The target was a PqqD family protein from Gammaproteobacteria. Its binding site spanned helical surfaces and an adjoining loop, mixing aromatic and aliphatic side chains with charged ones.

Target sequence: MDKTQYFYRTAIFTRKDNQVSLVDIEKPDDTTPMEDWMAIVVSLADGRHTVNELIAYMGSQYRSAPQELEDTLHSVLERLQEGKIVQLSEQAVELPYYLAEPIESLDIEKAKKLIKEDGYIHH

Starting antibody Fv: VH: QVQLVQSGAEVKKPGASVKVSCKASGYTSDLYAINWVRQAPGQGLEWMGEIQIELGSPYYDEKFQGRVTMTRDTSISTAYMELSRLRSDDTAVYYCARSSWERRSSFDYWGQGTTVTVSS VL: DIQMTQSPSFLSASVGDRVTITCRASQSVSNNLAWYQQKPEKAPKRLIYKASTLQSGVPSRFSGSGSGTEFTLTISSLQPEDFATYYCQQSYDDPLTFGQGTKLEIK

Here is the predicted structure of the unmutated complex.
Amino acid sequence: MDKTQYFYRTAIFTRKDNQVSLVDIEKPDDTTPMEDWMAIVVSLADGRHTVNELIAYMGSQYRSAPQELEDTLHSVLERLQEGKIVQLSEQAVELPYYLAEPIESLDIEKAKKLIKEDGYIHH
Amino acid sequence: QVQLVQSGAEVKKPGASVKVSCKASGYTSDLYAINWVRQAPGQGLEWMGEIQIELGSPYYDEKFQGRVTMTRDTSISTAYMELSRLRSDDTAVYYCARSSWERRSSFDYWGQGTTVTVSS
Amino acid sequence: DIQMTQSPSFLSASVGDRVTITCRASQSVSNNLAWYQQKPEKAPKRLIYKASTLQSGVPSRFSGSGSGTEFTLTISSLQPEDFATYYCQQSYDDPLTFGQGTKLEIK
């Protein structure tokens, strides 16, 4: 994995009661909970940070960074890419409005309008 | 709801080892730390170290380095603390306590405590 | 090691009193300071974290203030169930350290 690439969200999410979940804005009660590392990486995937910066940030939260940390994060990113939840880019990415913040922080009417204009498809 | 349940009381002789377990329940993620804190009779609280559960990374207070081992088994949501070469002044209640995985976190949930008595 | 010193070590007060417990750190711990309540033969319970954030489920009569080296736990109107020992704890730097405790007795 090229660690100089930026990682960014490509799926709408909710952050409710410390639970990060994928959500279709048209079916807000039908959520897919995200586990552990996936939830953290999705929360950080603003398109303005590189994989190197993700590794450094996660490592700084440990008193002694685990040897497996980098491989674990690469595996998490690969799974998120397969699910079309996070993607990589050689350049920083400006997220569309409906991906920039969790759904609870959005004007839902504005988000739906922009989703339709952009042709975003919930996967 | 997170709950920490510890193994039962232990009586040990000087020179022996003790291994205390701490089982987490309440359907939590593995992204947290278990801290071990002991309290001698009539005394205050003493931090011994932590183990980061997801990746199994321990960190020990220097006072216990070489005598303490912290491990976990994520398949049964259980952390362990083993203290070796026991002495009478290791007599204490041993608590496990949960913190966020993040640095500089304090402890939001505590186990009920495990009394370890070291006597000749 | 960062030393945490509480005062007073022992306090006797009446139901309804305003009670203040002070915690002093030997060097700055920023806002990385928590307060715990421990009743006899029970595990500690977190009351306050990040110096002033009230733990969910803790009565609003408990409050925390301070930053850096000086911190205060306040009970605005003491209740009978508040009889306990109170500990401060810094989480800024290793090893994590606790104050020596303040035993609060109800008159």
């Amino acid at each position: 994995m090229d660690k100089t690439q930026y990682f960014y969200r490509t799926a709408i999410f909710t952050r409710k009661d410390n639970q990060v979940s994928l959500v279709d804005i048209e079916k807000p009660d039908d959520t897919t909970p995200m586990e552990d590392w996936m939830a953290i990486v999705v929360s950080l995937a603003d398109g303005r940070h590189t994989v190197n910066e993700l590794i450094a940030y996660m490592g700084s939260q440990y008193r002694s960074a685990p040897q497996e940390l980098e491989d674990t994060l690469h595996s998490v990113l690969e799974r998120l890419q397969e699910g079309k939840i996070v993607q990589l880019s050689e350049q920083a990415v400006e997220l569309p409005y409906y991906l920039a913040e969790p759904i609870e922080s959005l004007d839902i009417e504005k988000a739906k309008k922009l989703i339709k204009e952009d042709g975003y498809i919930h996967h | 709801q997170v709950q920490l349940v510890q193994s039962g009381a232990e009586v040990k002789k000087p020179g022996a080892s003790v291994k205390v377990s701490c089982k987490a329940s309440g359907y939590t993620s593995d992204l947290y730390a278990i801290n071990w804190v002991r309290q001698a009779p009539g005394q205050g609280l003493e931090w011994m170290g932590e183990i980061q559960i997801e990746l199994g990374s321990p960190y020990y207070d220097e006072k216990f380095q070489g005598r303490v081992t912290m491990t976990r088994d994520t398949s049964i949501s259980t952390a362990y603390m083993e203290l070796s070469r026991l002495r009478s002044d290791d007599t204490a209640v041993y608590y496990c306590a949960r913190s966020s995985w993040e640095r500089r976190s304090s402890f939001d949930y505590w186990g009920q405590g495990t009394t370890v008595t070291v006597s000749s | 090691d960062i030393q945490m010193t509480q005062s007073p070590s022992f306090l006797s007060a009446s139901v309804g009193d305003r009670v203040t417990i002070t915690c002093r750190a030997s060097q700055s711990v920023s806002n990385n300071l928590a307060w715990y309540q421990q009743k006899p033969e029970k595990a500690p319970k977190r009351l306050i974290y990040k110096a002033s954030t009230l733990q969910s489920g803790v009565p609003s009569r408990f409050s925390g203030s301070g930053s850096g080296t000086e911190f205060t736990l306040t009970i605005s109107s003491l209740q009978p169930e508040d009889f306990a020992t109170y500990y401060c704890q810094q989480s800024y730097d290793d090893p994590l350290t606790f104050g020596q405790g303040t035993k609060l007795e109800i008159k």

All structures and binding effects described here were computed, and none was measured. Numbering is sequential along each chain. Antibody residues are marked VH or VL, and each trial was compared with the template, the best design up to that point.

## Trial 1: VL 93

VL p.Asp93Gly removed a CDR-L3 carboxylate that had no stable contact with the target. The variant was predicted to bind about as well as the template and was not kept. Glycine made no stable contact either, suggesting that the position contributed little.

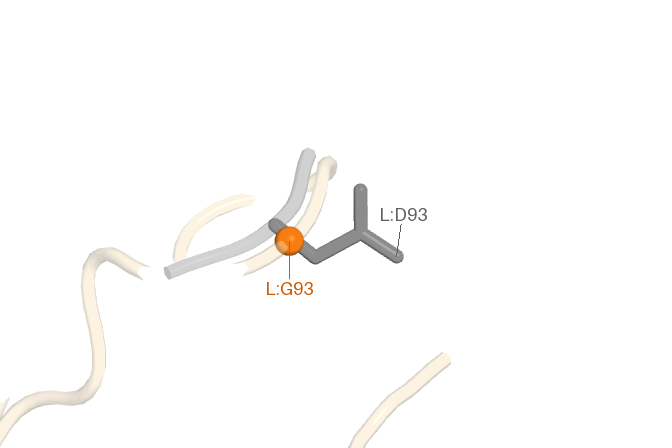
VL p.Asp93Gly is shown with the old side chain gray and the new one orange; target residues, blue in other close-ups, are too distant to appear. In every panel, a dashed line is a polar contact in that particular model; only those that persist from model to model count as bonds in the text.

## Trial 2: VH 103 and VL 96

VH p.Arg103Trp + VL p.Leu96Asp altered both CDR3 loops. The arginine had packed against target Gln61 and shared a backbone hydrogen bond with it, while the leucine grazed target Arg63. The predicted effect was strongly unfavorable, and the template stood. No reliable binding geometry emerged, and the two mutations' contributions could not be separated.

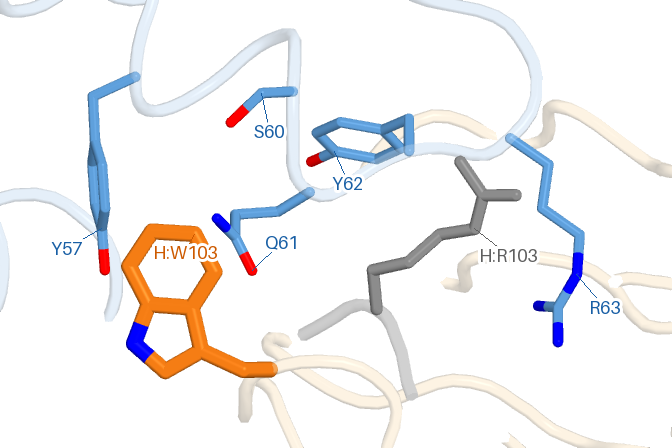
VH p.Arg103Trp is overlaid on the template's pose near target Tyr57 and Ser60 to Arg63.

## Trial 3: VH 50

VH p.Glu50Ile replaced a CDR-H2 glutamate that formed a salt bridge with target Arg63. Against the template, modelled binding was far weaker, and the glutamate stayed. The variant's pose was uncertain, but isoleucine probably left the target's guanidinium group facing hydrocarbon instead of a countercharge.

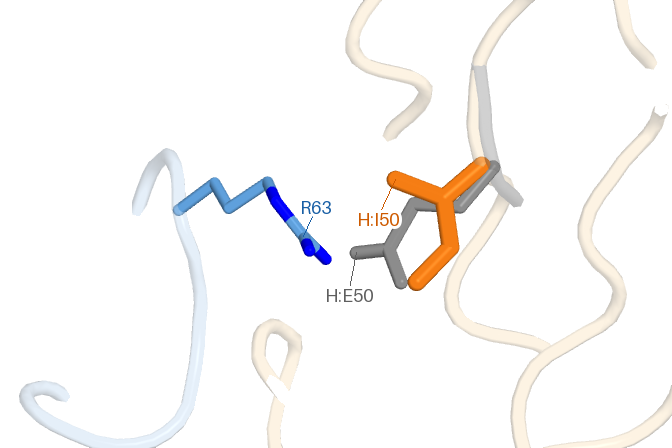
VH p.Glu50Ile is overlaid on the template's pose beside target Arg63.

## Trial 4: VH 103

VH p.Arg103Ser shortened the side chain lying against target Gln61 and removed a positive charge near target Arg63. It rendered the modelled antibody a much poorer binder and was dropped. New contacts could not be assigned. Any relief of charge repulsion was apparently outweighed, perhaps by lost packing or altered loop shape.

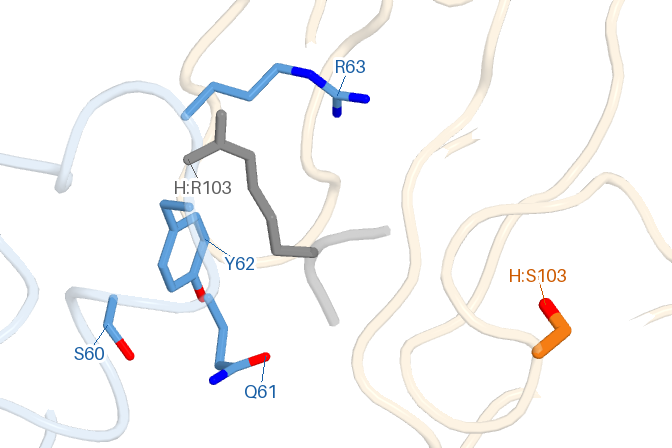
VH p.Arg103Ser is overlaid on the template's pose near target Ser60 to Arg63.

## Trial 5: VH 57

VH p.Ser57Gln lengthened a small CDR-H2 residue resting on target Pro66. Predicted affinity moved downward, so serine remained. No dependable pose was found; glutamine may have been too long to fit beside the target loop.

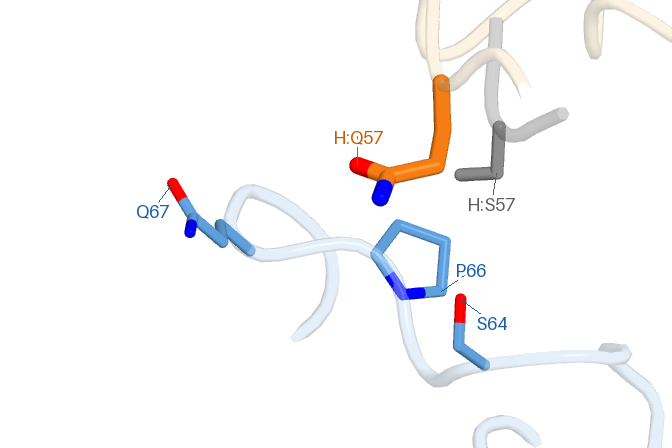
VH p.Ser57Gln is shown with target Ser64, Pro66 and Gln67.

## Trial 6: VH 28 and VL 30

VH p.Thr28Phe + VL p.Ser30Asp changed two CDR1 residues, neither in steady contact with the target. The variant was predicted to be a far weaker binder than the template and was discarded. Its placement was uncertain, and the original contacts did not explain the loss.

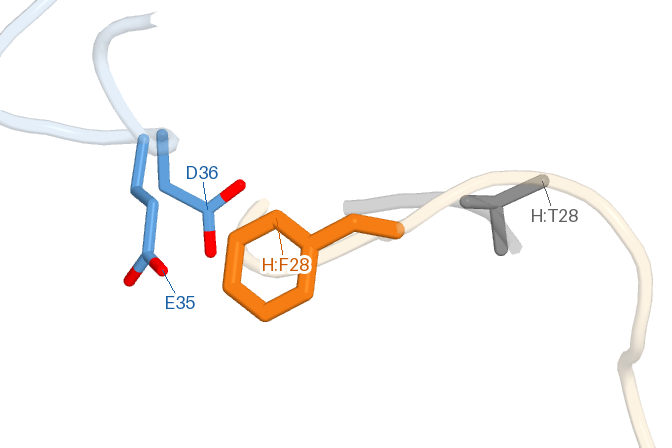
VH p.Thr28Phe is overlaid on the template's pose near target Glu35 and Asp36.

## Trial 7: VH 103

VH p.Arg103Gln put a neutral amide in place of the arginine against target Gln61. The computed effect was highly unfavorable, leaving the template unchanged. The bound geometry was unresolved, but a fairly long polar side chain seemed insufficient to replace arginine in this setting.

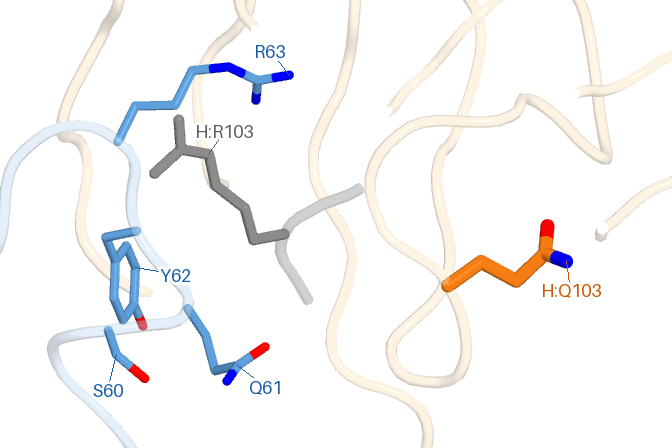
VH p.Arg103Gln is overlaid on the template's pose near target Ser60 to Arg63.

## Trial 8: VH 103

VH p.Arg103Tyr offered target Gln61 an aromatic ring where the arginine had packed. Versus the template, predicted binding was much weaker, and arginine was retained. No trustworthy pose resulted. With small, amide and aromatic replacements all faring poorly, size alone seemed an unlikely explanation.

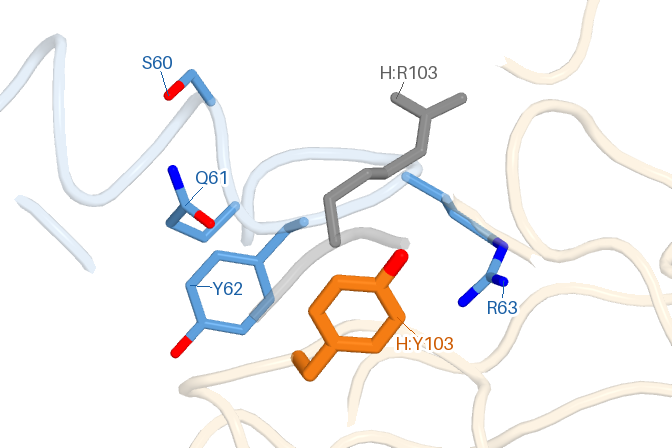
VH p.Arg103Tyr is overlaid on the template's pose near target Ser60 to Arg63.

## Trial 9: VH 55 and 103

VH p.Leu55Met + VH p.Arg103Ile exchanged the leucine touching target Trp37, Pro66 and Leu69, together with the arginine on target Gln61. The pair was expected to make the antibody bind less tightly and was not adopted. Without a reliable structure, neither methionine's flexibility nor isoleucine's branching could be singled out.

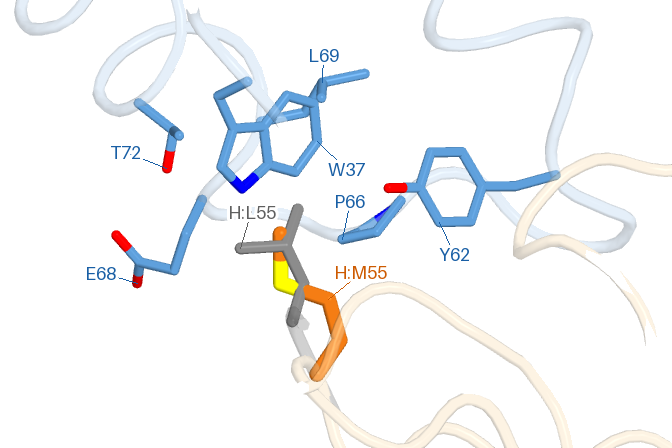
VH p.Leu55Met is shown among target Trp37, Tyr62, Pro66, Glu68, Leu69 and Thr72.

## Trial 10: VH 58

VH p.Pro58Ala replaced a CDR-H2 proline that had no persistent target contact. Predicted affinity moved upward, and the variant became the template. Alanine only brushed target Ser64, while VH Asp30 lost its backbone hydrogen bond to target Asp36 and VH Leu31 left target Ile40. These changes did not explain the gain. Removing the proline ring may have let the loop settle differently, since neighboring VH Ser57 now hydrogen-bonded to the backbone of target Ser64.

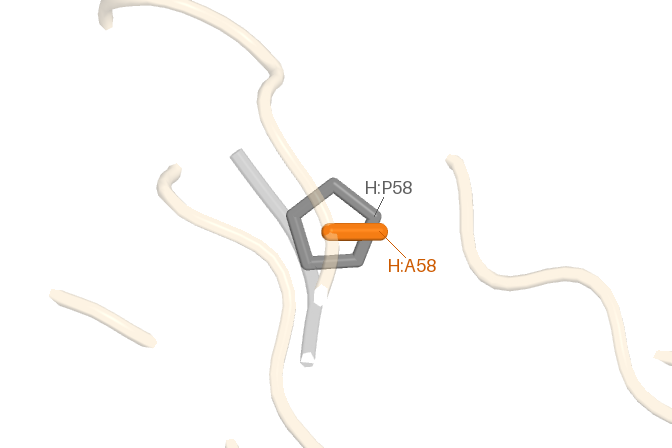
VH p.Pro58Ala is shown with no target residue close enough to be drawn.

## Trial 11: VH 102

VH p.Glu102Asn shortened and neutralized a CDR-H3 residue packed against target Gln61. The variant was a far weaker predicted binder than the new template and was set aside. It could not be placed with confidence, and the glutamate had no salt bridge to the target whose loss would explain the drop.

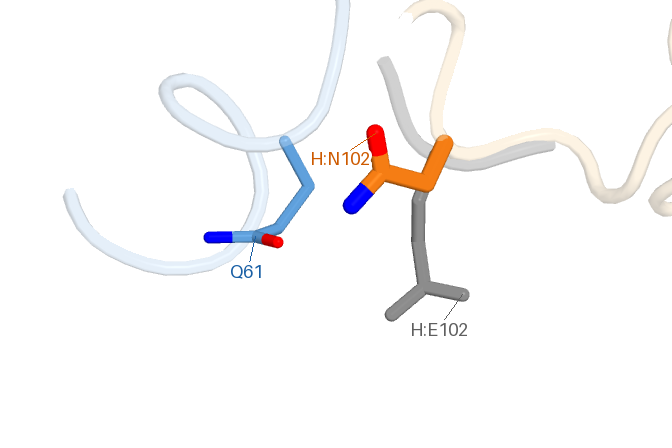
VH p.Glu102Asn is overlaid on the template's pose beside target Gln61.

## Trial 12: VH 57

VH p.Ser57Lys replaced the serine that touched target Pro66 and bonded to the backbone of target Ser64. Its predicted effect was sharply unfavorable, and serine again stayed. Although the pose was uncertain, the lysine and glutamine results together suggested that this spot suited a short side chain.

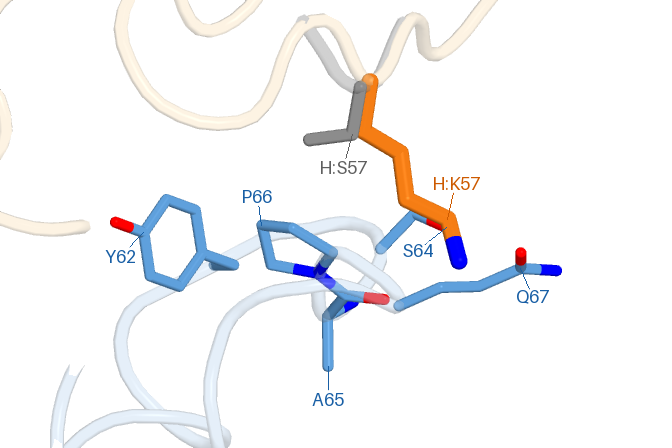
VH p.Ser57Lys is overlaid on the template's pose near target Tyr62 and Ser64 to Gln67.

## Trial 13: VH 31 and 52

VH p.Leu31Lys + VH p.Gln52Ile changed a leucine against target Asp36 and Trp37 and a glutamine against target Tyr62. Compared with the template, computed binding was far weaker, and both were rejected. No firm contacts could be identified. Either a charge replacing nonpolar packing or a branched side chain beside the tyrosine might have disturbed the fit.

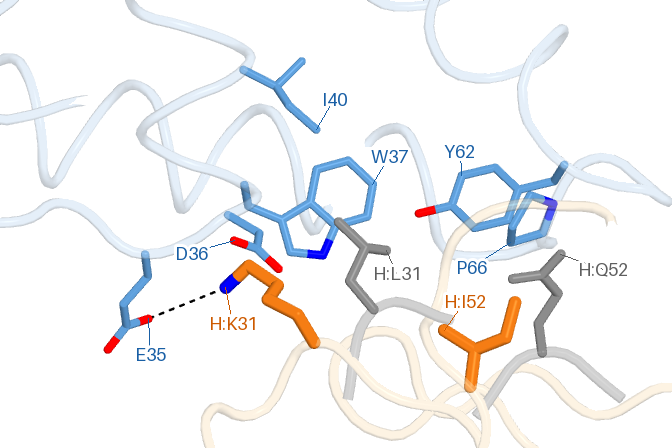
VH p.Leu31Lys + VH p.Gln52Ile is shown with target Glu35, Asp36, Trp37, Ile40, Tyr62 and Pro66.

## Trial 14: VH 55 and 104

VH p.Leu55Phe + VH p.Arg104Asn replaced the leucine on target Trp37, Pro66 and Leu69, and an arginine that skimmed target Arg63. The pair rendered the modelled antibody a stronger binder and entered the template. Phenylalanine kept target Trp37 and Pro66 and reached Tyr62 and Glu68 in place of Leu69. The asparagine made no lasting contact, and VH Ser57 stopped packing against target Pro66. The broader ring plausibly filled this largely nonpolar patch better, though removing a positive charge near target Arg63 may also have helped.

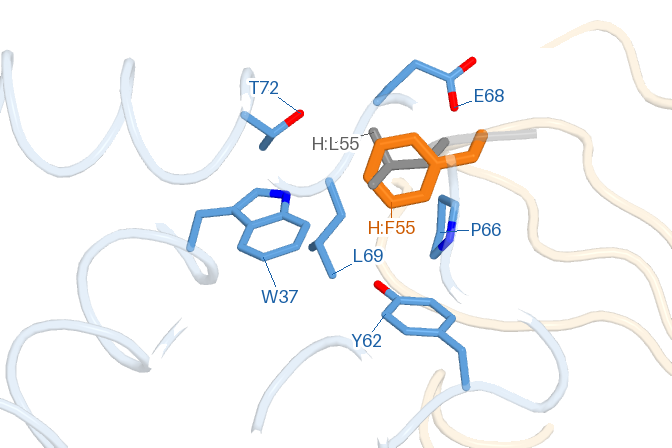
VH p.Leu55Phe is shown among target Trp37, Tyr62, Pro66, Glu68, Leu69 and Thr72.

## Trial 15: VH 29 and VL 96

VH p.Ser29Asn + VL p.Leu96His altered a serine hydrogen-bonded to target Asp36 and the leucine at the edge of target Arg63. Predicted affinity fell steeply, and neither was kept. The complex was poorly defined; a disrupted hydrogen bond or crowding near the target arginine could each have contributed.

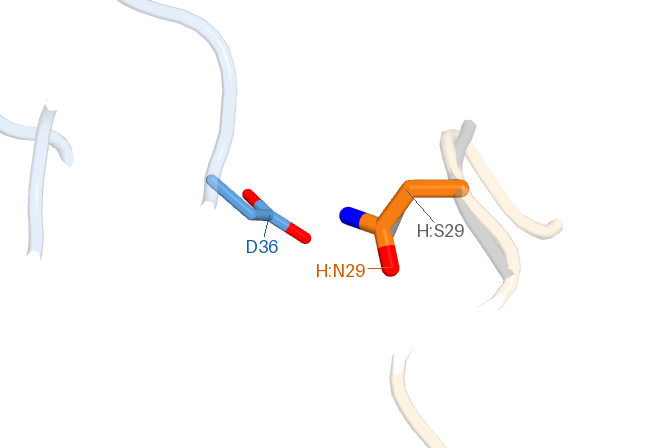
VH p.Ser29Asn is overlaid on the template's pose beside target Asp36.

## Trial 16: VH 54, VH 102 and VL 93

VH p.Glu54Lys + VH p.Glu102Asn + VL p.Asp93Gly removed three carboxylates. VH Glu54 had packed against and hydrogen-bonded to target Trp37, VH Glu102 now only grazed target Gln61, and VL Asp93 had no steady target partner. The variant was predicted to be a stronger binder and became the template.

Lysine lay against target Trp37, which now hydrogen-bonded to VH Asp30, and asparagine packed against target Gln61. VH Phe55 gained target Leu69, while VH Arg103 lost a contact with target Tyr62. Less negative charge may have suited a site containing target Asp36 and Glu68, but no single mutation could be credited. VH p.Glu102Asn had fared badly alone, so its effect apparently depended on the surrounding sequence.

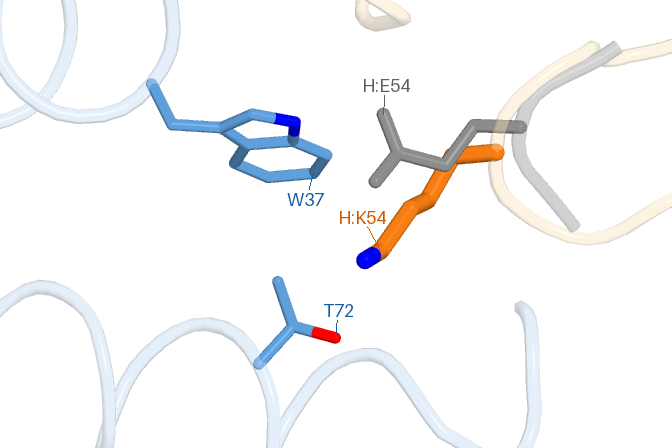
VH p.Glu54Lys is shown with target Trp37 and Thr72.

## Trial 17: VH 101 and 103

VH p.Trp101Phe + VH p.Arg103Thr shrank two CDR-H3 residues. The tryptophan had touched target Ile40, Met58, Gln61 and Tyr62, and the arginine target Gln61 and Arg63. The predicted effect was essentially null, and the template stood. Phenylalanine kept the tryptophan's partners, threonine preserved the backbone bond to target Gln61 while packing against Tyr62 and Arg63, and VH Leu31 regained target Ile40. Arginine thus seemed dispensable in this background, perhaps because the main chain stayed in place.

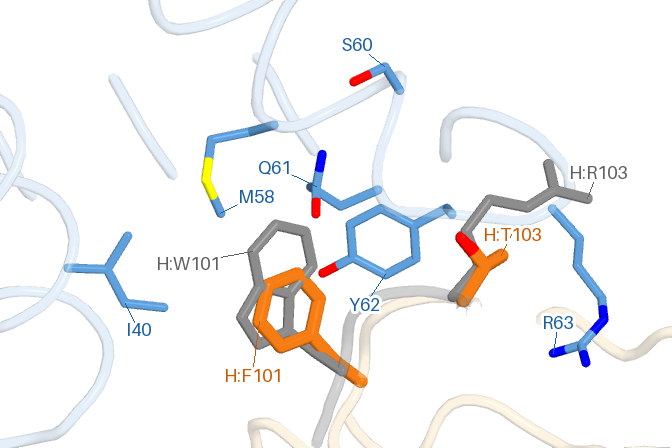
VH p.Trp101Phe + VH p.Arg103Thr is shown with target Ile40, Met58 and Ser60 to Arg63.

## What the predictions favored

The best design came from trial 16 and was predicted to bind far better than the start, with a confidently modelled interface. It carried VH p.Glu54Lys + p.Leu55Phe + p.Pro58Ala + p.Glu102Asn + p.Arg104Asn, together with VL p.Asp93Gly.

Final sequence: VH: QVQLVQSGAEVKKPGASVKVSCKASGYTSDLYAINWVRQAPGQGLEWMGEIQIKFGSAYYDEKFQGRVTMTRDTSISTAYMELSRLRSDDTAVYYCARSSWNRNSSFDYWGQGTTVTVSS VL: DIQMTQSPSFLSASVGDRVTITCRASQSVSNNLAWYQQKPEKAPKRLIYKASTLQSGVPSRFSGSGSGTEFTLTISSLQPEDFATYYCQQSYGDPLTFGQGTKLEIK

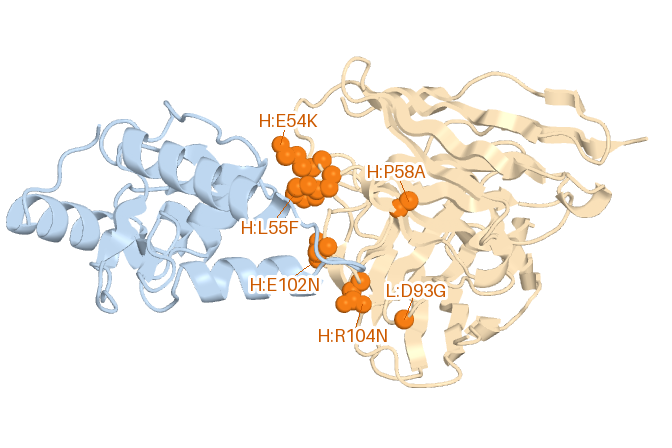
The final complex is shown with the target pale blue, the antibody pale orange and side chains differing from the start as orange spheres.

The predictions favored aromatic side chains on two neighboring patches. VH Phe55 covered the surface around target Trp37, Pro66 and Leu69, while tryptophan at VH 101, or phenylalanine in a paired change, covered target Ile40, Met58 and Tyr62. Acidic VH Glu50 and VL Asp94 held target Arg63, flanked by VH Trp47 and Tyr59. VH Ser29 hydrogen-bonded to target Asp36, and the VH 103 backbone to target Gln61. Alanine was preferred to proline at VH 58, the only gain traced to a single mutation.

The predictions disfavored a nonpolar replacement for VH Glu50, long side chains at VH 57, and the joint replacement of VH Leu31 and Gln52. They also argued for caution at VH 102 and 103, where substitutions were tolerated only in later templates and alongside other mutations.